Researcher: A tyrosine sits amid the largely hydrophobic strands of this site, on a quercetin dioxygenase-like cupin family protein from Actinomycetes.

The target is: MIRMRIATGFLAVATLTAATACSTSDQPTHATGTTTAKASPAAMASSAAMSSTPPTETLKPLLQQALPNVKGKTFTSAIVDFPPDARALPHRHGQAFVYAYVLEGTVRSQLAGKPATTYHQGENWVEPPGAHHVLTENTSRTKSAKLLVVFVSDTGAKLKIDDPKS

The starting minibinder is: NLSEEFKYLFRDGDDLRRFFRGMIRGLEGTYSDDFVRGFKEEIERPFEDLARVAARKARLRAAQ

This is the structural model for those sequences.
Amino acid sequence: MIRMRIATGFLAVATLTAATACSTSDQPTHATGTTTAKASPAAMASSAAMSSTPPTETLKPLLQQALPNVKGKTFTSAIVDFPPDARALPHRHGQAFVYAYVLEGTVRSQLAGKPATTYHQGENWVEPPGAHHVLTENTSRTKSAKLLVVFVSDTGAKLKIDDPKS
Amino acid sequence: NLSEEFKYLFRDGDDLRRFFRGMIRGLEGTYSDDFVRGFKEEIERPFEDLARVAARKARLRAAQ
């Protein structure tokens, strides 16, 4: 049927990731473009190797769809789960617009240059293009927190860039 | 795929509308009016379908 757009959309994402492979041949054989694969198990193993570090968040992709009525942009959504005590590494989302909505639990979040704020279920925050997300953590030691996150980005853009280590 | 994955994310219709309104306000603070209108045109139908699902889920929970 003519409405088989799913295969076309996924093929476009795959070709964009192949383009990045030209500049760094070791990055993406397992990368799933805009999804969890940026943190390959090997790359994340360095932070988890000494079990004394707090747990980190996990991301489950939901929908990624081009926005033909919005010039050159893609809508990406994902669930981000924060186990008890979990915190994300400081990161940026490049030029993506990010909207985070708390589905469950409580998350403390801070953008550089702003105070840290605690968000409860039903609350939200925005990370404008270029923002530096310096703190993201579940404040509970016993309960998970869950976010629904929307990215609006240039098609093919990398959606999360962790801060370099010192 | 949207309706299947989003079907149980929201407690009820008010929860979903709060999510959607917050997202639109964020876009309005970031992008032009033309951009936001184009975004709404792409997204409005999937969210209307989700609102219907969220309302059904709330009724099922109340019946239990």

How do they meet?

Modeller: That tyrosine, target Tyr101, hydrogen-bonds to the binder's second helix. The first helix and following loop lie against the target's strands, and the third helix reaches its loop around Asn69. All structures and binding changes here are computed, not measured.

Researcher: What does the binder replacement E42D do?

Modeller: Glu42, in the third helix, touches target Leu67, Pro68 and Asn69, hydrogen-bonding to the last. The predicted effect is positive, and this variant becomes the running best. Aspartate makes the same contacts, so they don't explain the gain, though a shorter side chain may lose less freedom on binding.

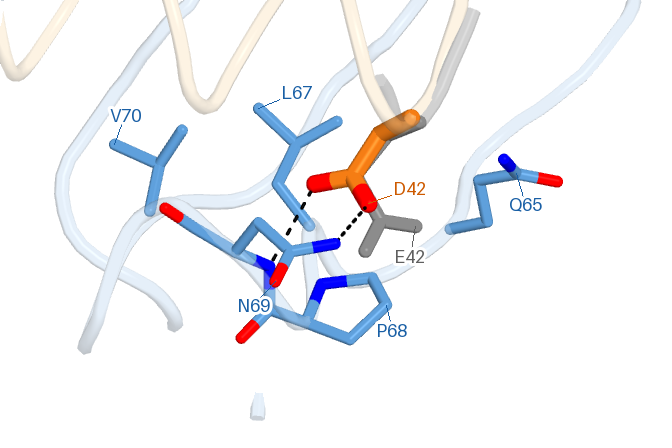
E42D beside target Leu67, Pro68 and Asn69, with the old side chain gray, the new one orange and target residues blue. Only one of the repeated predictions is pictured each time, with dashes for its possible hydrogen bonds; a bond that most other predictions lack is treated as absent in the text.

Researcher: And F39P, in the same helix?

Modeller: Phe39 rests against target Leu67, Phe75 and Val152. The replacement is predicted to destabilize the complex and is dropped. Proline reaches only target Val70 and, lacking a backbone amide hydrogen, probably disturbs the helix.

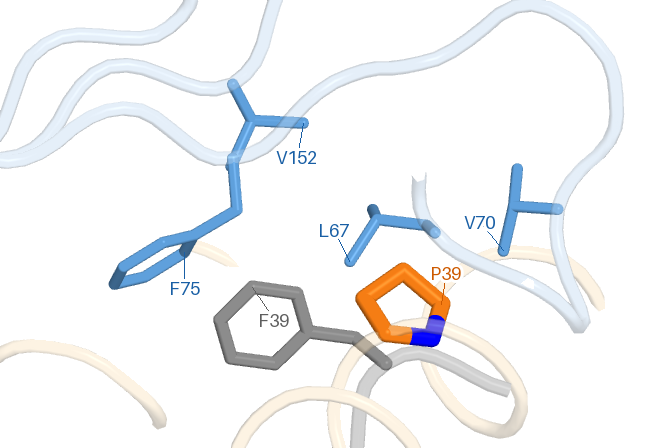
F39P with target Leu67, Val70, Phe75 and Val152.

Researcher: What about R11P with F39N?

Modeller: Loop residue Arg11 grazes target Gln121, while Phe39 covers that hydrophobic patch. The pair is predicted to be tolerated, without gain, so the running best stands. Pro11 has no steady contact, and Asn39 skims the target loop. New hydrogen bonds to target Asn69 and Gln65, from binder Gly38 and Asp42, may offset the losses.

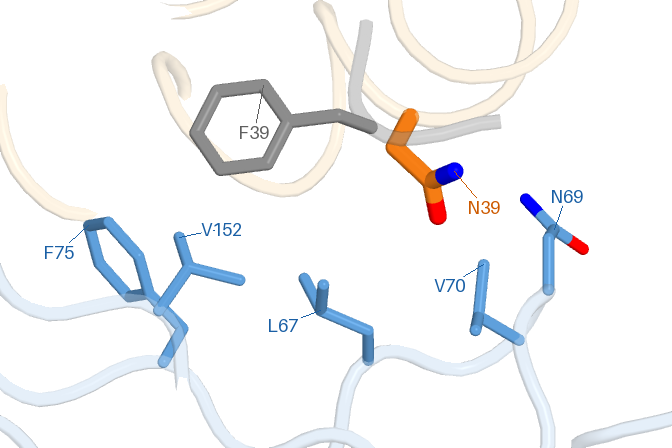
F39N with target Leu67, Asn69, Val70 and Phe75.

Researcher: How does L2V fare?

Modeller: Leu2, in the first helix, touches target Leu63. Predicted affinity is about the same, and leucine stays. Valine keeps that contact, suggesting a smaller hydrophobic group suffices.

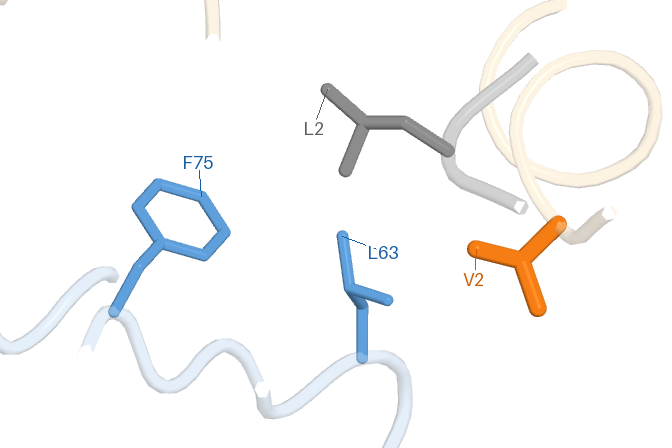
L2V near target Leu63 and Phe75.

Researcher: And D42S?

Modeller: Asp42 meets target Leu67, Pro68 and Asn69. The predicted effect is neutral, so aspartate remains. Serine preserves the hydrogen bonds to Asn69, which may be the main job of a short polar residue here.

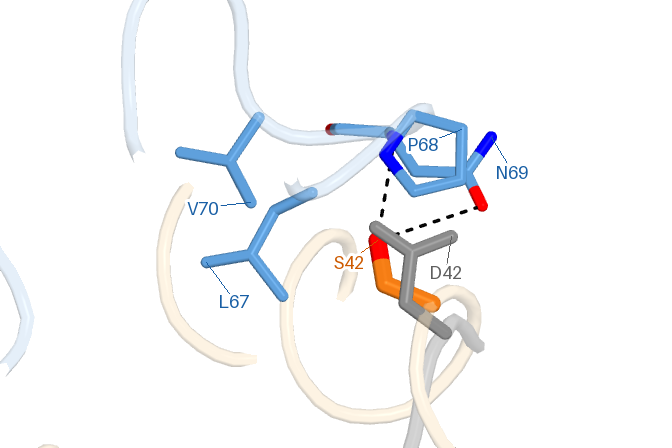
D42S beside target Leu67, Pro68 and Asn69.

Researcher: What happens with G22W?

Modeller: Gly22, in the second helix, lightly brushes target Tyr99 and Asn124. Predicted affinity is far lower, and glycine stays. Tryptophan contacts both and Tyr101, but binder Arg18 loses its hold on Tyr101, and binder Phe19 loses target Val150. The bulky ring probably crowds its neighbors away.

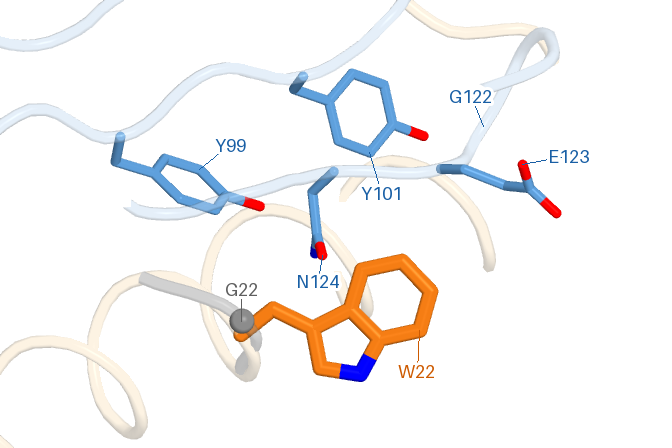
G22W with target Tyr99, Tyr101 and Asn124.

Researcher: And L27S with E41D?

Modeller: Leu27, in the second helix, leans on target Phe97; Glu41, in the third, grazes target Asn69. Together the replacements are predicted to be damaging, and neither is kept. Both contacts persist. Serine may cover the aromatic ring less well, but the edits aren't separated.

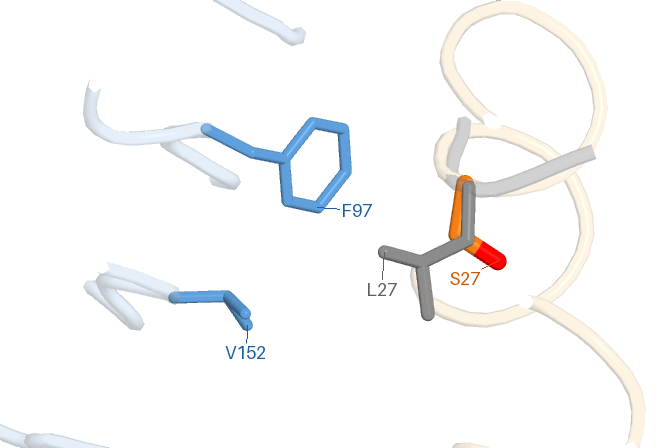
L27S near target Phe97 and Val152.

Researcher: What about E5A with F20Y?

Modeller: Glu5, in the first helix, just reaches target Leu62; Phe20, in the second, has no steady target contact. This variant is predicted to stabilize the complex and becomes the running best. Ala5 skims target Leu62 and Leu63, while Tyr20 stays off the interface. Removing a charge beside leucines might help, but the contacts explain little, and neither edit can take sole credit.

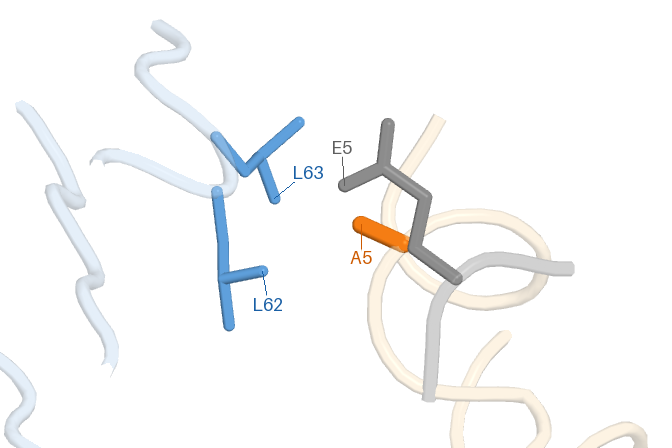
E5A beside target Leu62 and Leu63.

Researcher: How does L27K fare?

Modeller: Leu27 still lies against target Phe97. The predicted effect is strongly negative, so leucine stays. The variant can't be placed on the target with confidence, leaving its contacts unknown. A charge plausibly suits this nonpolar spot poorly.

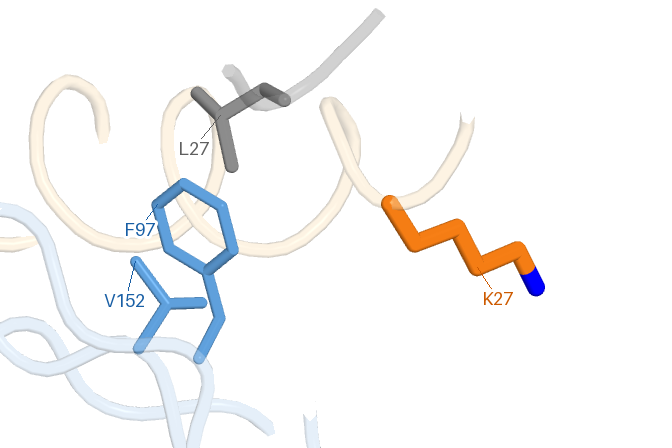
L27K, laid onto the earlier design's pose, near target Phe97 and Val152.

Researcher: And F10Y?

Modeller: Phe10, in the binder's loop, nestles against target Leu103 and Leu148. The replacement is predicted to be severely damaging and is discarded. Tyr10 has no steady contact, and its neighbors' contacts shift. The hydroxyl is probably costly to bury among leucines, whose side chains offer no hydrogen bond.

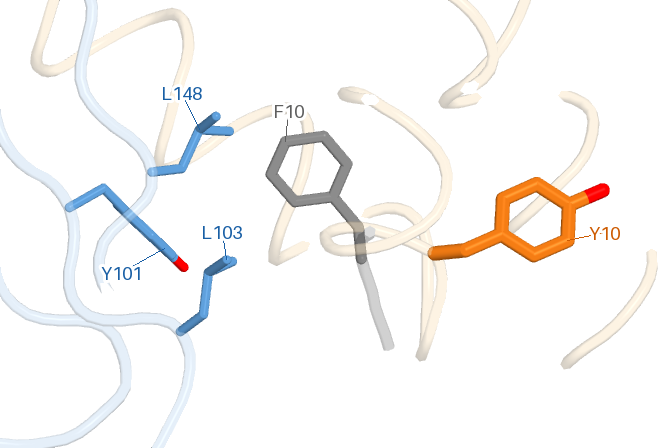
F10Y with target Tyr101, Leu103 and Leu148.

Researcher: What do F19L and I43T do together?

Modeller: Phe19, in the second helix, spans target Tyr99, Tyr101, Leu148 and Val150; Ile43, in the third, meets target Leu67 and Phe75. Predicted affinity is lower, so both edits are dropped. Leu19 loses Val150, and Thr43 only brushes Leu67. Poorer hydrophobic cover around Leu67 may contribute, though neither edit is isolated.

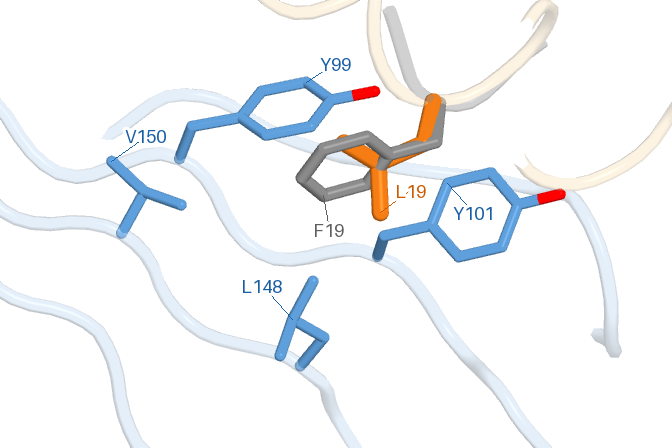
F19L among target Tyr99, Tyr101, Leu148 and Val150.

Researcher: And L27M with F35M?

Modeller: Leu27 touches target Phe97; Phe35, in the third helix, touches target Val70, Lys73 and Val152. Predicted affinity hardly moves, and the running best stands. Met27 holds Phe97, while Met35 only grazes Val70 and Lys73. Methionine's nonpolar character may be enough at both positions.

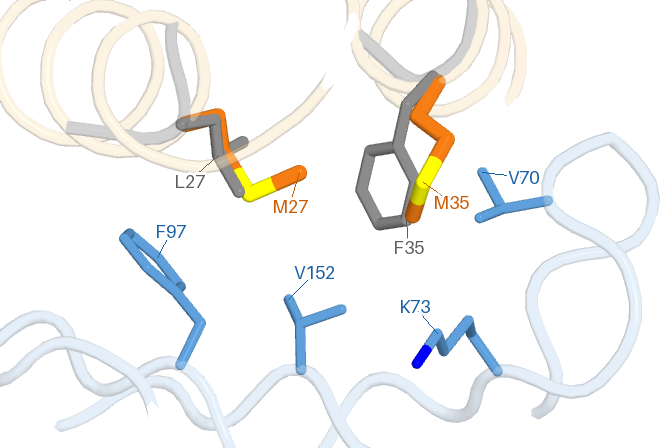
F35M and L27M with target Val70, Lys73, Phe97 and Val152.

Researcher: What about L2F with D15H?

Modeller: Leu2 now meets target Leu63 and Phe75; Asp15, in the second helix, hydrogen-bonds to target Tyr101 and Gln121. The predicted effect is negative, and neither edit is kept. Phe2 retains leucine's partners. His15 still bonds to Tyr101 but loses the packing there and the Gln121 bond. That may be the cost, though Phe2 could share responsibility.

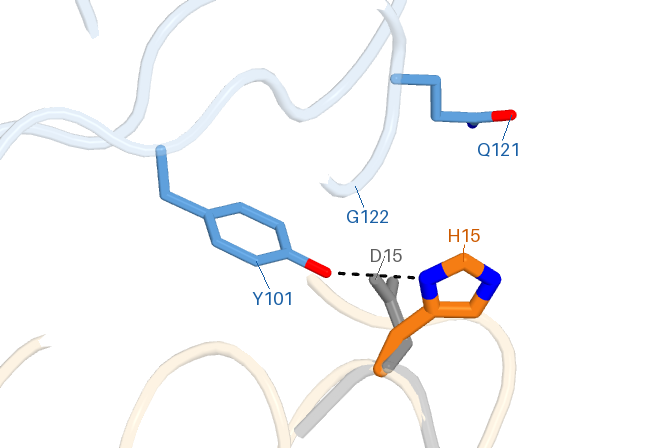
D15H beside target Tyr101, Gln121 and Gly122.

Researcher: How does G38Y fare?

Modeller: Gly38, in the third helix, skims target Asn69 and Val70. Tyrosine is predicted to be tolerated but isn't adopted. It rests on Asn69 while binder Phe35 loses target Val152, possibly an even trade.

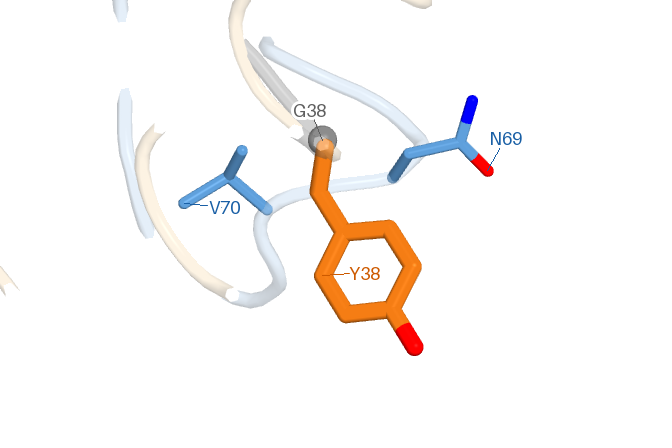
G38Y near target Asn69 and Val70.

Researcher: And L16V?

Modeller: Leu16, in the second helix, has no consistent contact with the target. The replacement is predicted to be advantageous and joins the running best. Valine has none either, so contacts don't explain the gain; an effect on the binder's own packing is possible.

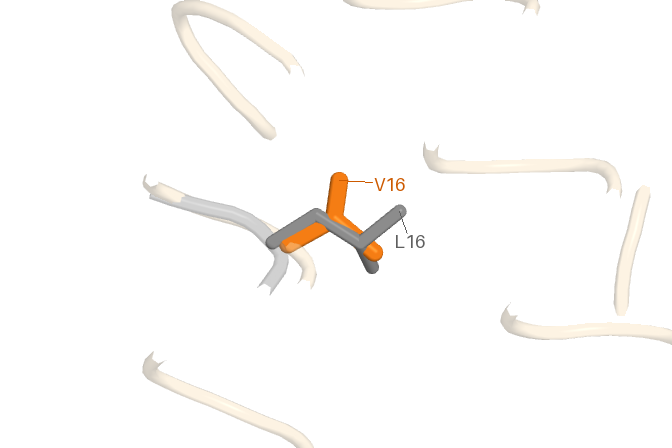
L16V, with no target residue close enough to draw.

Researcher: What happens with F6M?

Modeller: Phe6, in the first helix, covers target Leu63, Phe75, Ser77 and Leu148. Predicted affinity is essentially unchanged, and phenylalanine stays. Methionine keeps only Leu148, but binder Leu9 gains target Leu103, perhaps compensating.

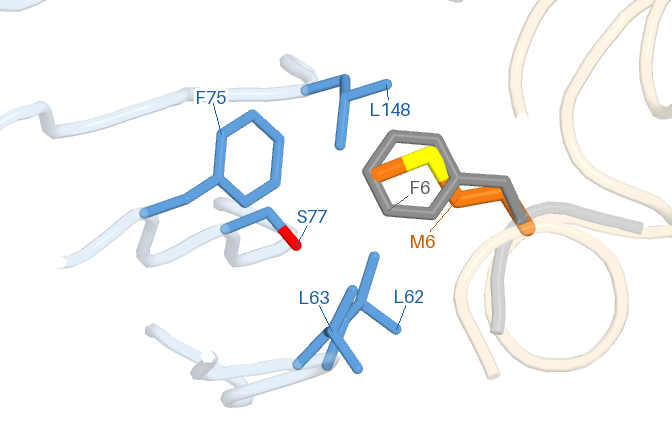
F6M among target Leu63, Phe75, Ser77 and Leu148.

Researcher: And G38L?

Modeller: Gly38 again lies lightly against target Asn69 and Val70. The predicted effect is neutral, so glycine remains. Like tyrosine, leucine meets Asn69 while binder Phe35 loses target Val152, suggesting room for bulk but no net reward.

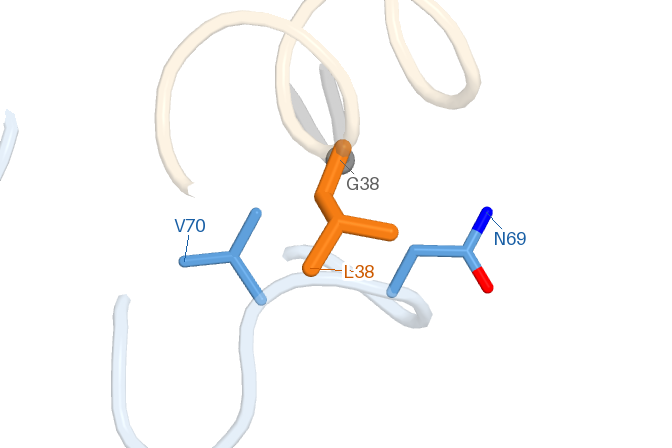
G38L near target Asn69 and Val70.

Researcher: What about L9V with F19A?

Modeller: Loop residue Leu9 touches target Ile79 and Leu148; Phe19 spans target Tyr99, Tyr101, Leu148 and Val150. The pair is predicted to be tolerated, leaving the running best unchanged. Ala19 keeps only Tyr101 and a backbone hydrogen bond to Tyr99. Val9 meets target Leu62, Ile79 and Leu103, and binder Phe10 gains Tyr101, so repacking may offset the missing ring.

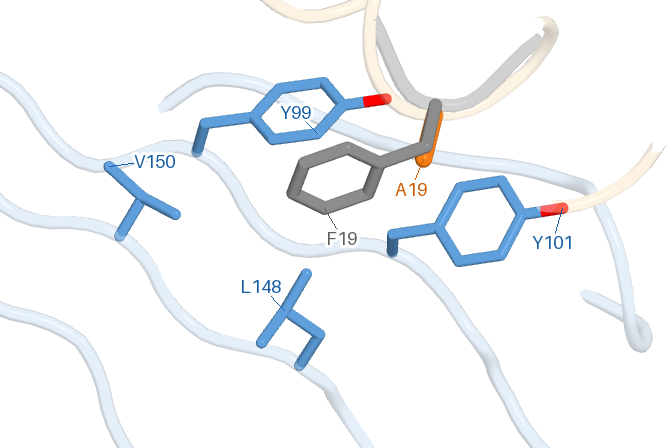
F19A among target Tyr99, Tyr101, Leu148 and Val150.

Researcher: Which design ranks highest overall?

Modeller: The one carrying E5A, L16V, F20Y and E42D, with far higher predicted affinity than the start and a confidently modelled interface.

Its sequence is: NLSEAFKYLFRDGDDVRRFYRGMIRGLEGTYSDDFVRGFKEDIERPFEDLARVAARKARLRAAQ

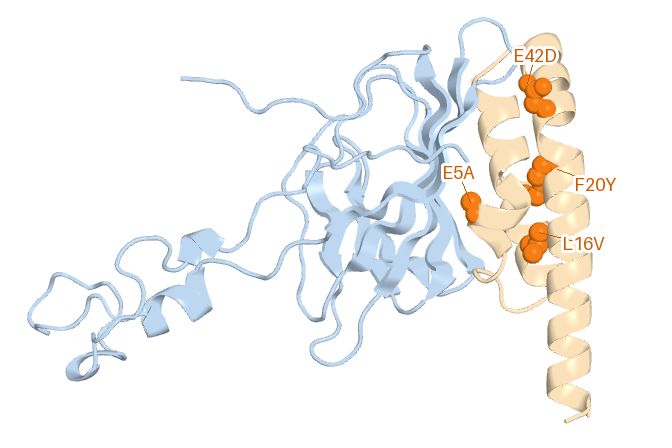
The final complex, with the target pale blue, the binder pale orange and side chains differing from the start as orange spheres.

Researcher: What does this target want from a binder?

Modeller: The predictions favor hydrophobic cover across its strands, especially binder Phe10 against target Leu103 and Leu148, and leucine or methionine at binder position 27 against target Phe97. Binder Phe6, Phe19, Met23, Phe35, Phe39 and Ile43 extend that surface, although the rings among them can be replaced in some variants.

They also favor hydrogen bonds from binder Asp15 and Arg18 to target Tyr101, and a short polar residue at binder position 42 for target Asn69. Val16, and Ala5 with Tyr20, are favored in the binder despite little or no target contact. They argue against great bulk at binder position 22, a hydroxyl on the ring at 10, lysine at 27 and proline at 39.